Designing a minibinder for a bacterial MerR family regulator

The target is a MerR family DNA-binding transcriptional regulator from bacteria, with this sequence: MKIGQVAEQAGVSVDTVRFYERRGVLPAAQRRPSGYRVFTPAAVDRIRSAKALQDLGFTLDEIVGALQSHGTCETERWRLEAVVDRLEAKIAELERARRNAVKTLQDCRSGHCTLKP

The binder starts as this 73-residue minibinder: HHEDRRELRRRIKEELRALLRELQRAARNAGGDSDDAEFFSFFAQLVQAILRKLERSEREIEREEEEERRRHH

Here is the predicted structure of the unmutated complex.
């Protein structure tokens, strides 16, 4: 697959495909005699997986680091705990924001509005 | 209340389960001896472990909510 086909099927820009290649999410593309890059169909699935992991709280450094240290149980366990901790922290943050909004609305209804900047 | 937190957790678990299925499918399609199969299988195991850890944390949250209800009648 050419880089443009990979980008289209993965739902990202060509620059994003190049970025993932530079960072090591994708293996280095093979070059045809004409000089253009060729990717396997698995490149689309790799990009989709990396995006989904990032949306769930993984950093790109964590994804790449996990690939580089693959096979060390202690390192992998540390990464799992960090990701779960960030997911838990995000849940708590959203819940606090919800509680604060509810309290502000209740204060406004009782005549103690604090919405001024 | 804690119901919005449960809904958010449920949505995250659903996204993780969907990702797990896609990683397992991609691993099967890549074949058993490729760097691609290794990539997908590794992250499938990682996602499974995250799901297990989130489920343990849910039991802890449920206990906290039960205690809060007892204090408030």
């Amino acid at each position: 697959m050419k880089i443009g086909q990979v980008a289209e099927q993965a739902g990202v820009s060509v620059d994003t495909v190049r970025f993932y290649e530079r960072r090591g999410v994708l293996p280095a593309a093979q070059r045809r005699p004409s000089g253009y890059r060729v990717f396997t169909p698995a490149a689309v699935d790799r990009i989709r997986s990396a995006k989904a992991l990032q949306d769930l709280g993984f950093t790109l450094d964590e994804i790449v680091g996990a690939l580089q240290s693959h096979g060390t149980c202690e390192t992998e366990r540390w990464r799992l705990e960090a990701v779960v901790d960030r997911l838990e922290a995000k849940i708590a943050e959203l819940e606090r924001a919800r509680r604060n909004a509810v309290k502000t609305l209740q204060d406004c209804r009782s005549g103690h509005c604090t919405l001024k900047p | 209340h804690h119901e919005d937190r449960r809904e958010l957790r449920r949505r995250i678990k659903e996204e993780l389960r969907a990702l797990l299925r896609e990683l397992q499918r991609a691993a099967r399609n890549a074949g058993g001896d490729s760097d691609d199969a290794e990539f997908f299988s590794f992250f499938a195991q990682l996602v499974q472990a995250i799901l297990r850890k989130l489920e343990r944390s849910e039991r802890e949250i449920e206990r906290e909510e039960e205690e809060e209800r007892r204090r408030h009648h």

All the structures and effects described here are computed predictions, and none has been verified by experiment.

If L23->N were made in the binder, would binding to the target suffer? No, it is predicted to improve. L23, in the first helix, only grazes target S49, whereas asparagine forms a hydrogen bond with it. Binder L19 and F43 also settle against S49, though binder R25 loses its salt bridge to target D45. A polar partner seems to suit the serine's hydroxyl, and this candidate becomes the working design.

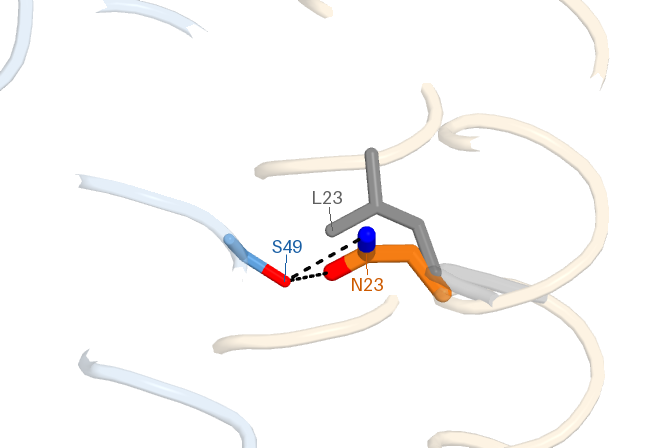
L23->N beside target S49, with the old side chain in gray, the new one in orange and the target in blue. In every panel, a dashed line is a polar contact in that particular model; only those that persist from model to model count as bonds in the text.

What is the predicted effect of F39->Y/L54->N on binding? Strongly negative. In the binder's second helix, Y39 keeps phenylalanine's contacts with target V25, R46 and L67 and adds a hydrogen bond to the R46 backbone. N54 gives up leucine's contact with target L87 and only brushes E88. Burying a hydroxyl or losing a hydrophobic contact could each be costly, and neither mutation is kept.

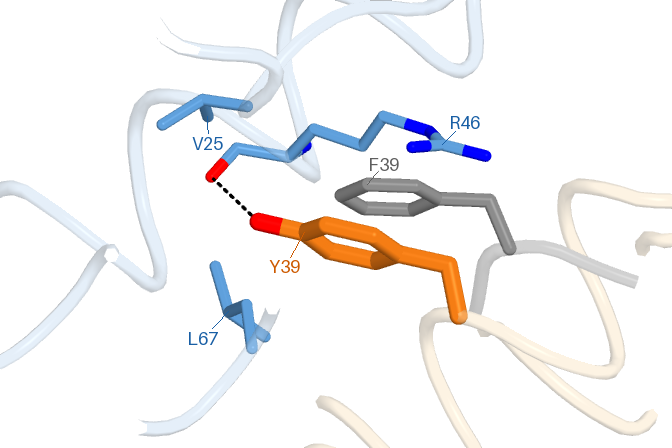
F39->Y with target V25, R46 and L67.

Would swapping the working design for the N23->S/F39->M candidate improve our hit? No, it is a major predicted setback. The binder can no longer be placed reliably on the target, so there are no new contacts to read. Serine may be too short to replace N23's bond to target S49, and methionine lacks the flat ring that lay against target V25, R46 and L67. The working design stands.

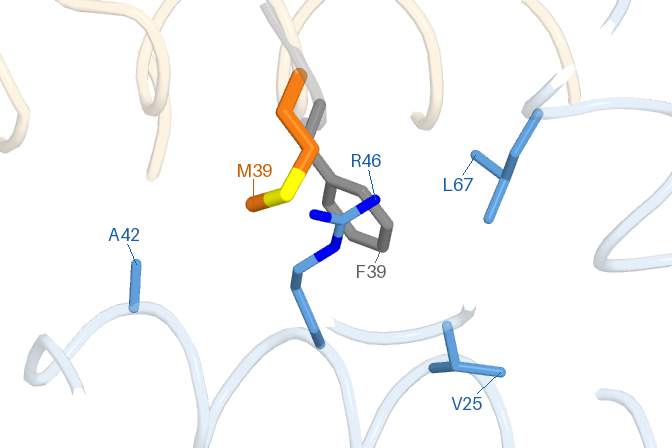
F39->M with target V25, A42, R46 and L67.

Is the binder any worse after H1->S/F42->K? No, it is predicted to bind better. At the binder's tip, H1 only skims target E95 and R99, while S1 makes a backbone hydrogen bond to E95. In the second helix, F42 rested on target H70; lysine instead lies along target L67 and hydrogen bonds to its backbone. Binder R5 also gains a salt bridge to E95. Either mutation could be responsible, and both enter the working design.

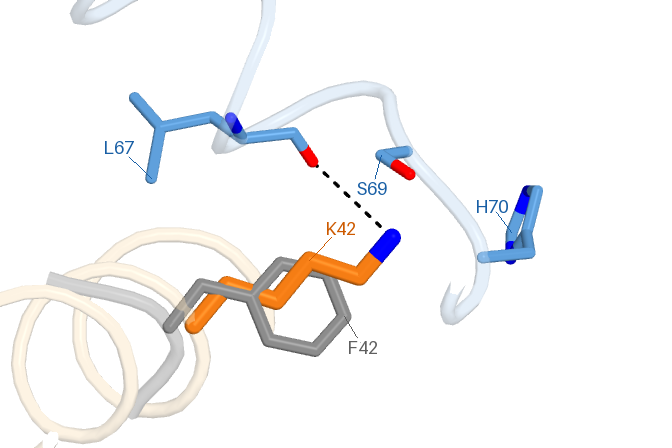
F42->K with target L67, S69 and H70.

Would binding suffer if K42->W/I50->W were made? Yes, the model has it suffering badly. W42 trades lysine's hydrogen bond for one to the backbone of target A66 and reaches H70 and E76, while W50 adds target V84 to isoleucine's contact with F58. However, binder F43 loses target L67, and binder K53 loses its packing against E81. The bulky rings may crowd their neighbors out of position, and both are dropped.

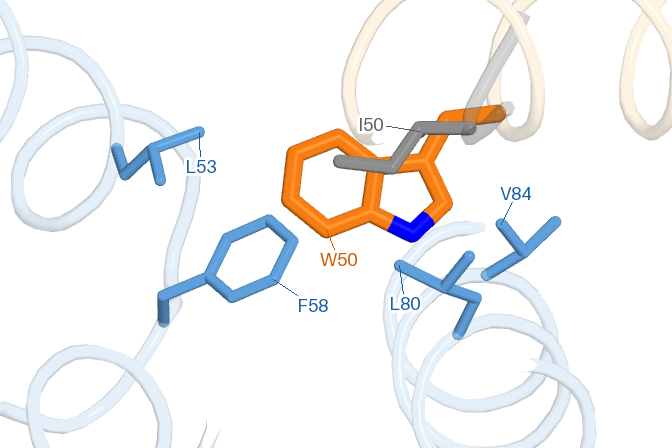
I50->W with target L53, F58, L80 and V84.

What does R9->M/D36->N do to predicted binding? Neutral. M9 still touches target I91 but cannot form arginine's salt bridge with E88. N36 replaces aspartate's salt bridge to target R46 with a hydrogen bond and lets go of A42. These charges appear dispensable here, but removing them earns nothing, so the working design is unchanged.

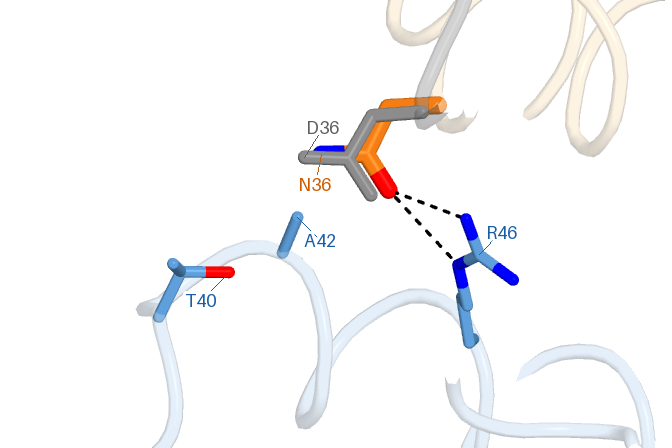
D36->N with target T40, A42 and R46.

Would the I12->L/F43->M candidate be an upgrade on the working design? No, it is a predicted step back. L12 keeps isoleucine's contact with target I91 and adds L87. M43 holds on to target S49, L53 and L67 and exchanges A50 for I63, while binder L19 slips off S49. A flexible chain may fill this hydrophobic site less well than a ring, though the change at binder position 12 could also matter. Neither is kept.

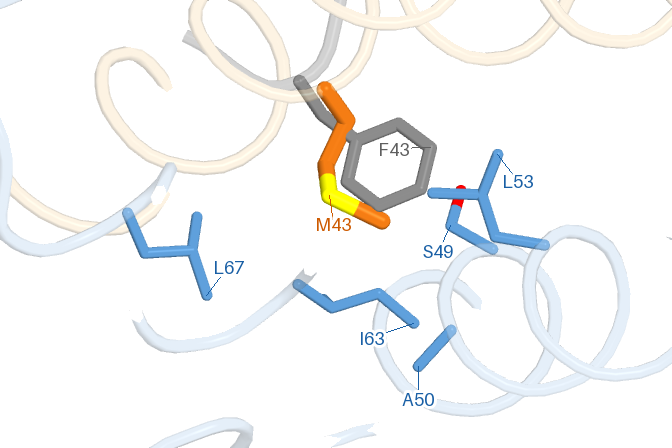
F43->M with target S49, A50, L53, I63 and L67.

Does F40->M/I61->Y leave us with a worse binder? Yes, it is predicted to bind worse. F40 covers target A42, D45 and R46, and methionine no longer reaches A42. Binder K42 also loses its hydrogen bond to target L67. Binder position 61 has no lasting contact as either isoleucine or tyrosine, which makes the lost ring the likelier cause. The candidate is set aside.

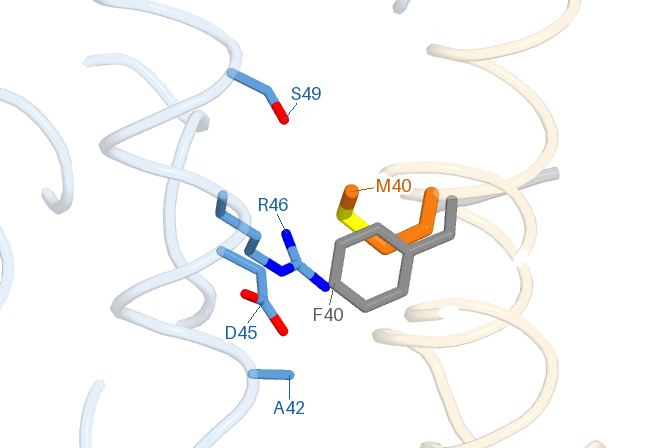
F40->M with target A42, D45, R46 and S49.

If D4->P/F43->R were made, would binding suffer? Yes, severely, with the prediction failing to settle on a bound arrangement. D4 had a salt bridge to target R98, and F43 sat among target S49, A50, L53 and L67. Arginine would bring a charge into that largely nonpolar site, and proline may disturb the start of the first helix. Neither goes forward.

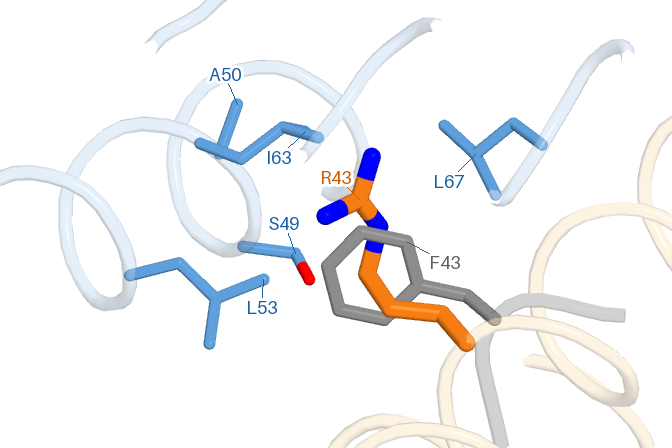
F43->R with target S49, A50, L53, I63 and L67.

How does A26->N affect predicted binding? It is neutral. A26, in the first helix, makes no consistent contact, and the longer asparagine reaches target D45. A light touch on this charged residue seems to be worth little, so alanine stays.

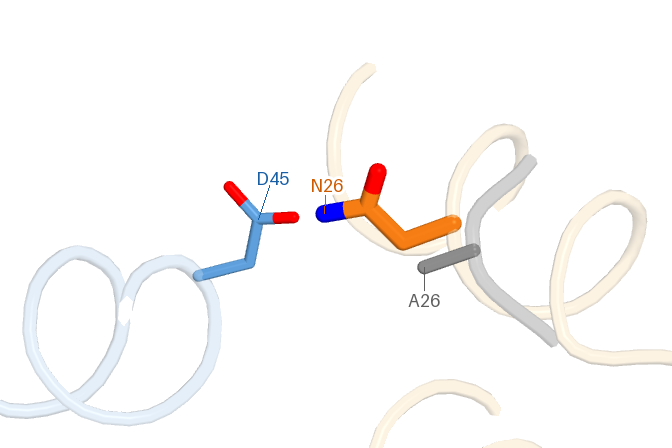
A26->N beside target D45.

Would trading the working design for R9->I/I50->L improve our hit? No, it is a lateral move in the model. I9 loses arginine's contacts with target E88 and I91, but binder R5 moves its salt bridge from E95 to E88, perhaps compensating. L50 meets target F58 just as isoleucine does, as might be expected of a similarly sized hydrophobic residue. The working design stays as it is.

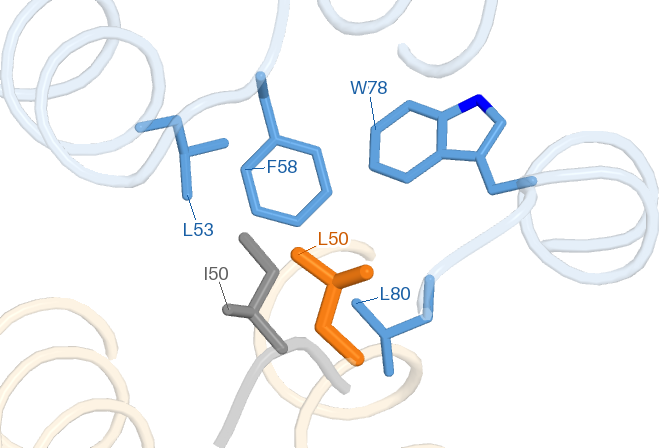
I50->L with target L53, F58, W78 and L80.

Is the binder weaker after K53->Q/S57->R? No, it is predicted to be stronger. In the second helix, Q53 gives up lysine's salt bridge to target E81 but stays against E81 and V84 and adds L80. S57 hardly reached target E88, whereas arginine stretches over V84 and E88 and forms a salt bridge with D85. Binder I61 now meets E88 too. A long, positive side chain plausibly suits this acidic stretch, though the credit belongs to the pair, and both join the working design.

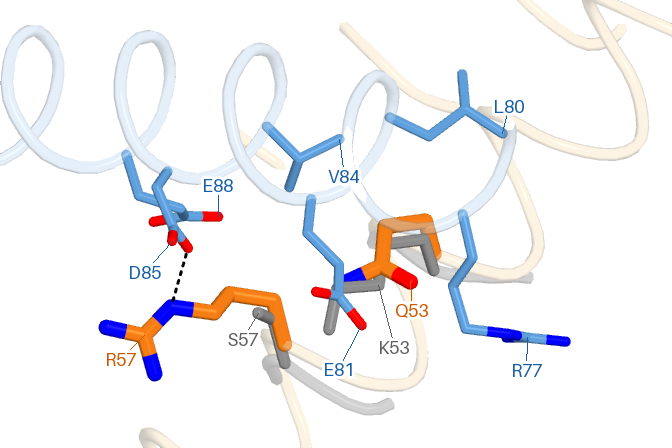
K53->Q/S57->R with target R77, L80, E81, V84, D85 and E88.

Would making E22->F/A26->N hurt binding? No, it is expected to hold steady. Neither original residue has a stable contact with the target. F22 leans on target D45 and R48, and N26 also reaches D45. Covering this charged surface apparently adds little, and the mutations are not adopted.

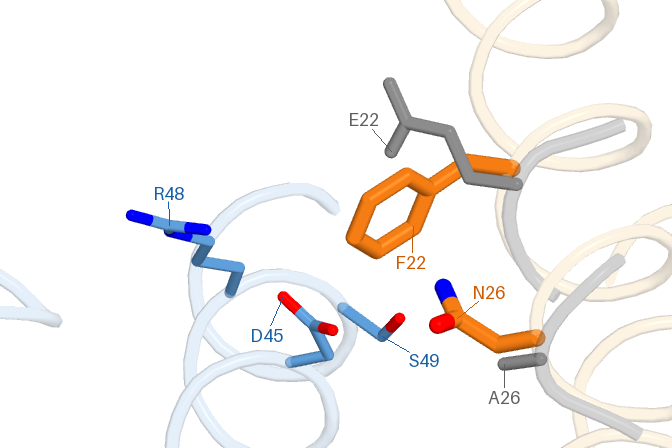
E22->F/A26->N with target D45, R48 and S49.

What is the effect of A26->N alone on the current working design? Neutral again, by prediction. Asparagine reaches target D45 where alanine does not, while binder E22 ends up near that same negative charge. Any small benefit may be offset by repulsion, and A26 is retained.

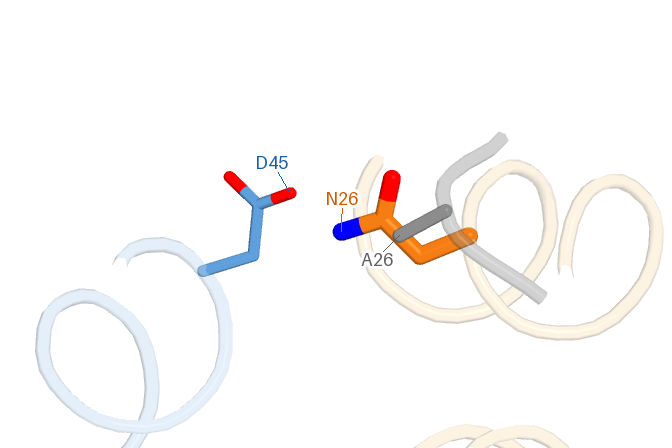
A26->N next to target D45.

Would switching to the D4->G/L46->F candidate give us a better hit? No, the predicted change is sideways. G4 loses aspartate's salt bridge to target R98 but also removes a negative charge near E95, and binder S1 and R5 lose their bonds to E95. F46 extends leucine's contact with target A66 to L53 and L80. Gains and losses may cancel, or both may be small. Neither mutation is carried forward.

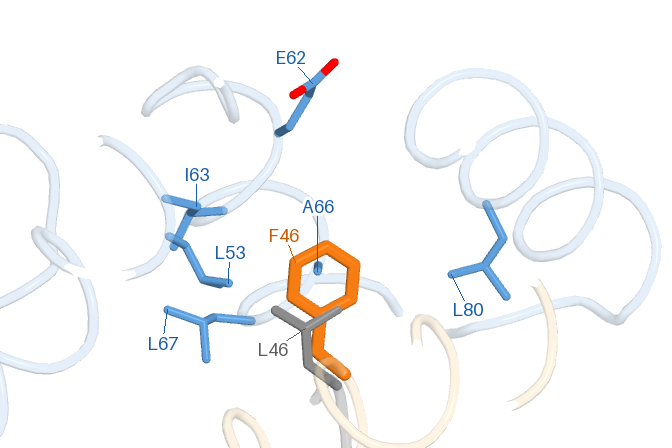
L46->F with target L53, E62, I63, A66, L67 and L80.

Is this a worse binder after D4->H/F39->Q? Yes, it is predicted to be far worse. H4 touches target R98 without aspartate's salt bridge. Q39 keeps target R46 but loses phenylalanine's hold on V25 and L67, and binder D35 loses its backbone hydrogen bond to R46. Since the previous candidate tolerated losing the R98 bridge, suspicion falls mainly on binder position 39. The candidate is discarded.

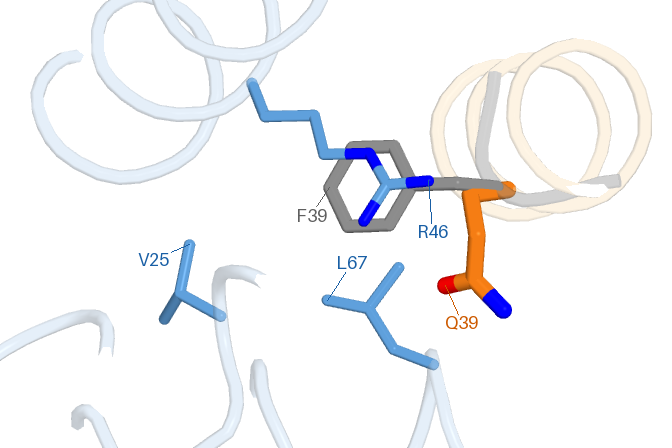
F39->Q with target V25, R46 and L67.

If R5->A/E22->F were made, would binding suffer? No, the model has it holding level. R5 lies across target I91, A92 and E95, with a salt bridge to E95, and alanine retains only faint contact. F22 reaches target D45, which glutamate did not. The contacts do not clearly explain why losing so much costs so little, although R5's charge did sit close to target R99. The working design is unchanged.

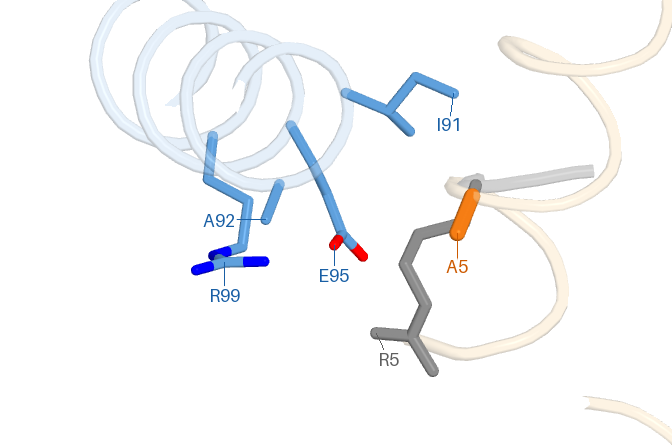
R5->A with target I91, A92, E95 and R99.

What is the predicted effect of E22->F/I50->V? Neutral. F22 again rests against target D45, where glutamate has no firm contact. Valine, a carbon smaller than isoleucine, keeps target F58 but loses L53. A modest hydrophobic side chain seems sufficient at binder position 50, and neither mutation is taken up.

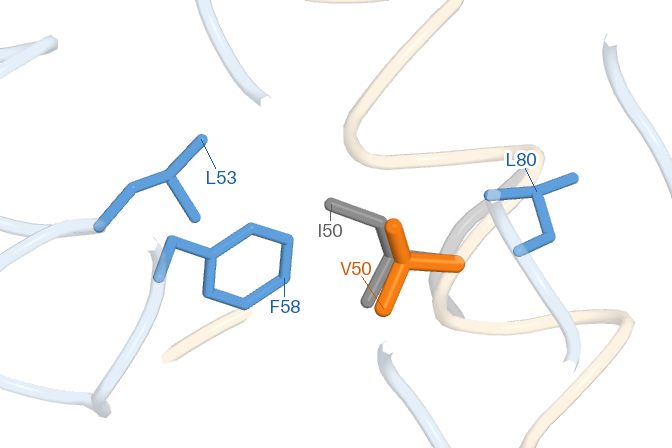
I50->V with target L53, F58 and L80.

The best design overall carries H1->S/L23->N/F42->K/K53->Q/S57->R. It is predicted to bind far better than the starting design, with a confidently modelled interface.

Its sequence is: SHEDRRELRRRIKEELRALLRENQRAARNAGGDSDDAEFFSKFAQLVQAILRQLERREREIEREEEEERRRHH

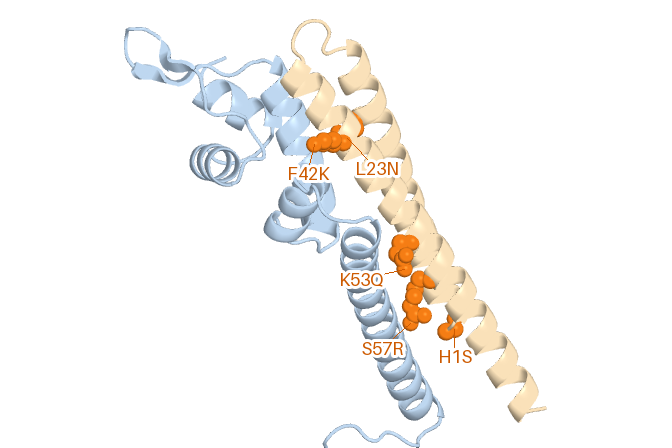
The whole final complex, with the target in pale blue, the binder in pale orange and the side chains that differ from the start as orange spheres.

For this target, the predictions favor a core of phenylalanines on the binder's second helix: F39 against target V25, R46 and L67, F40 over target A42, D45 and R46, and F43 among target S49, A50, L53 and L67. Every candidate that replaces one of them fares worse, even with tyrosine or methionine, although each also carries a second mutation. Binder I12, L16 and L19 extend the hydrophobic surface, and binder position 50 accepts isoleucine, leucine or valine against target F58.

Around that core, the predictions favor polar side chains with suitable partners. Binder N23, which hydrogen bonds to target S49, is the only gain traced to a single mutation. Binder S1 near target E95 and K42 along target L67 help as a pair, as do binder Q53 and R57 on the target helix running from L80 to E88.

The changes to avoid, by these predictions, are polar or charged replacements for the core rings and tryptophans at binder positions 42 and 50 together. Extra contact with target D45 from binder positions 22 and 26 brings no clear benefit, and the salt bridges from binder D4, R5, R9 and D36 each appear negotiable.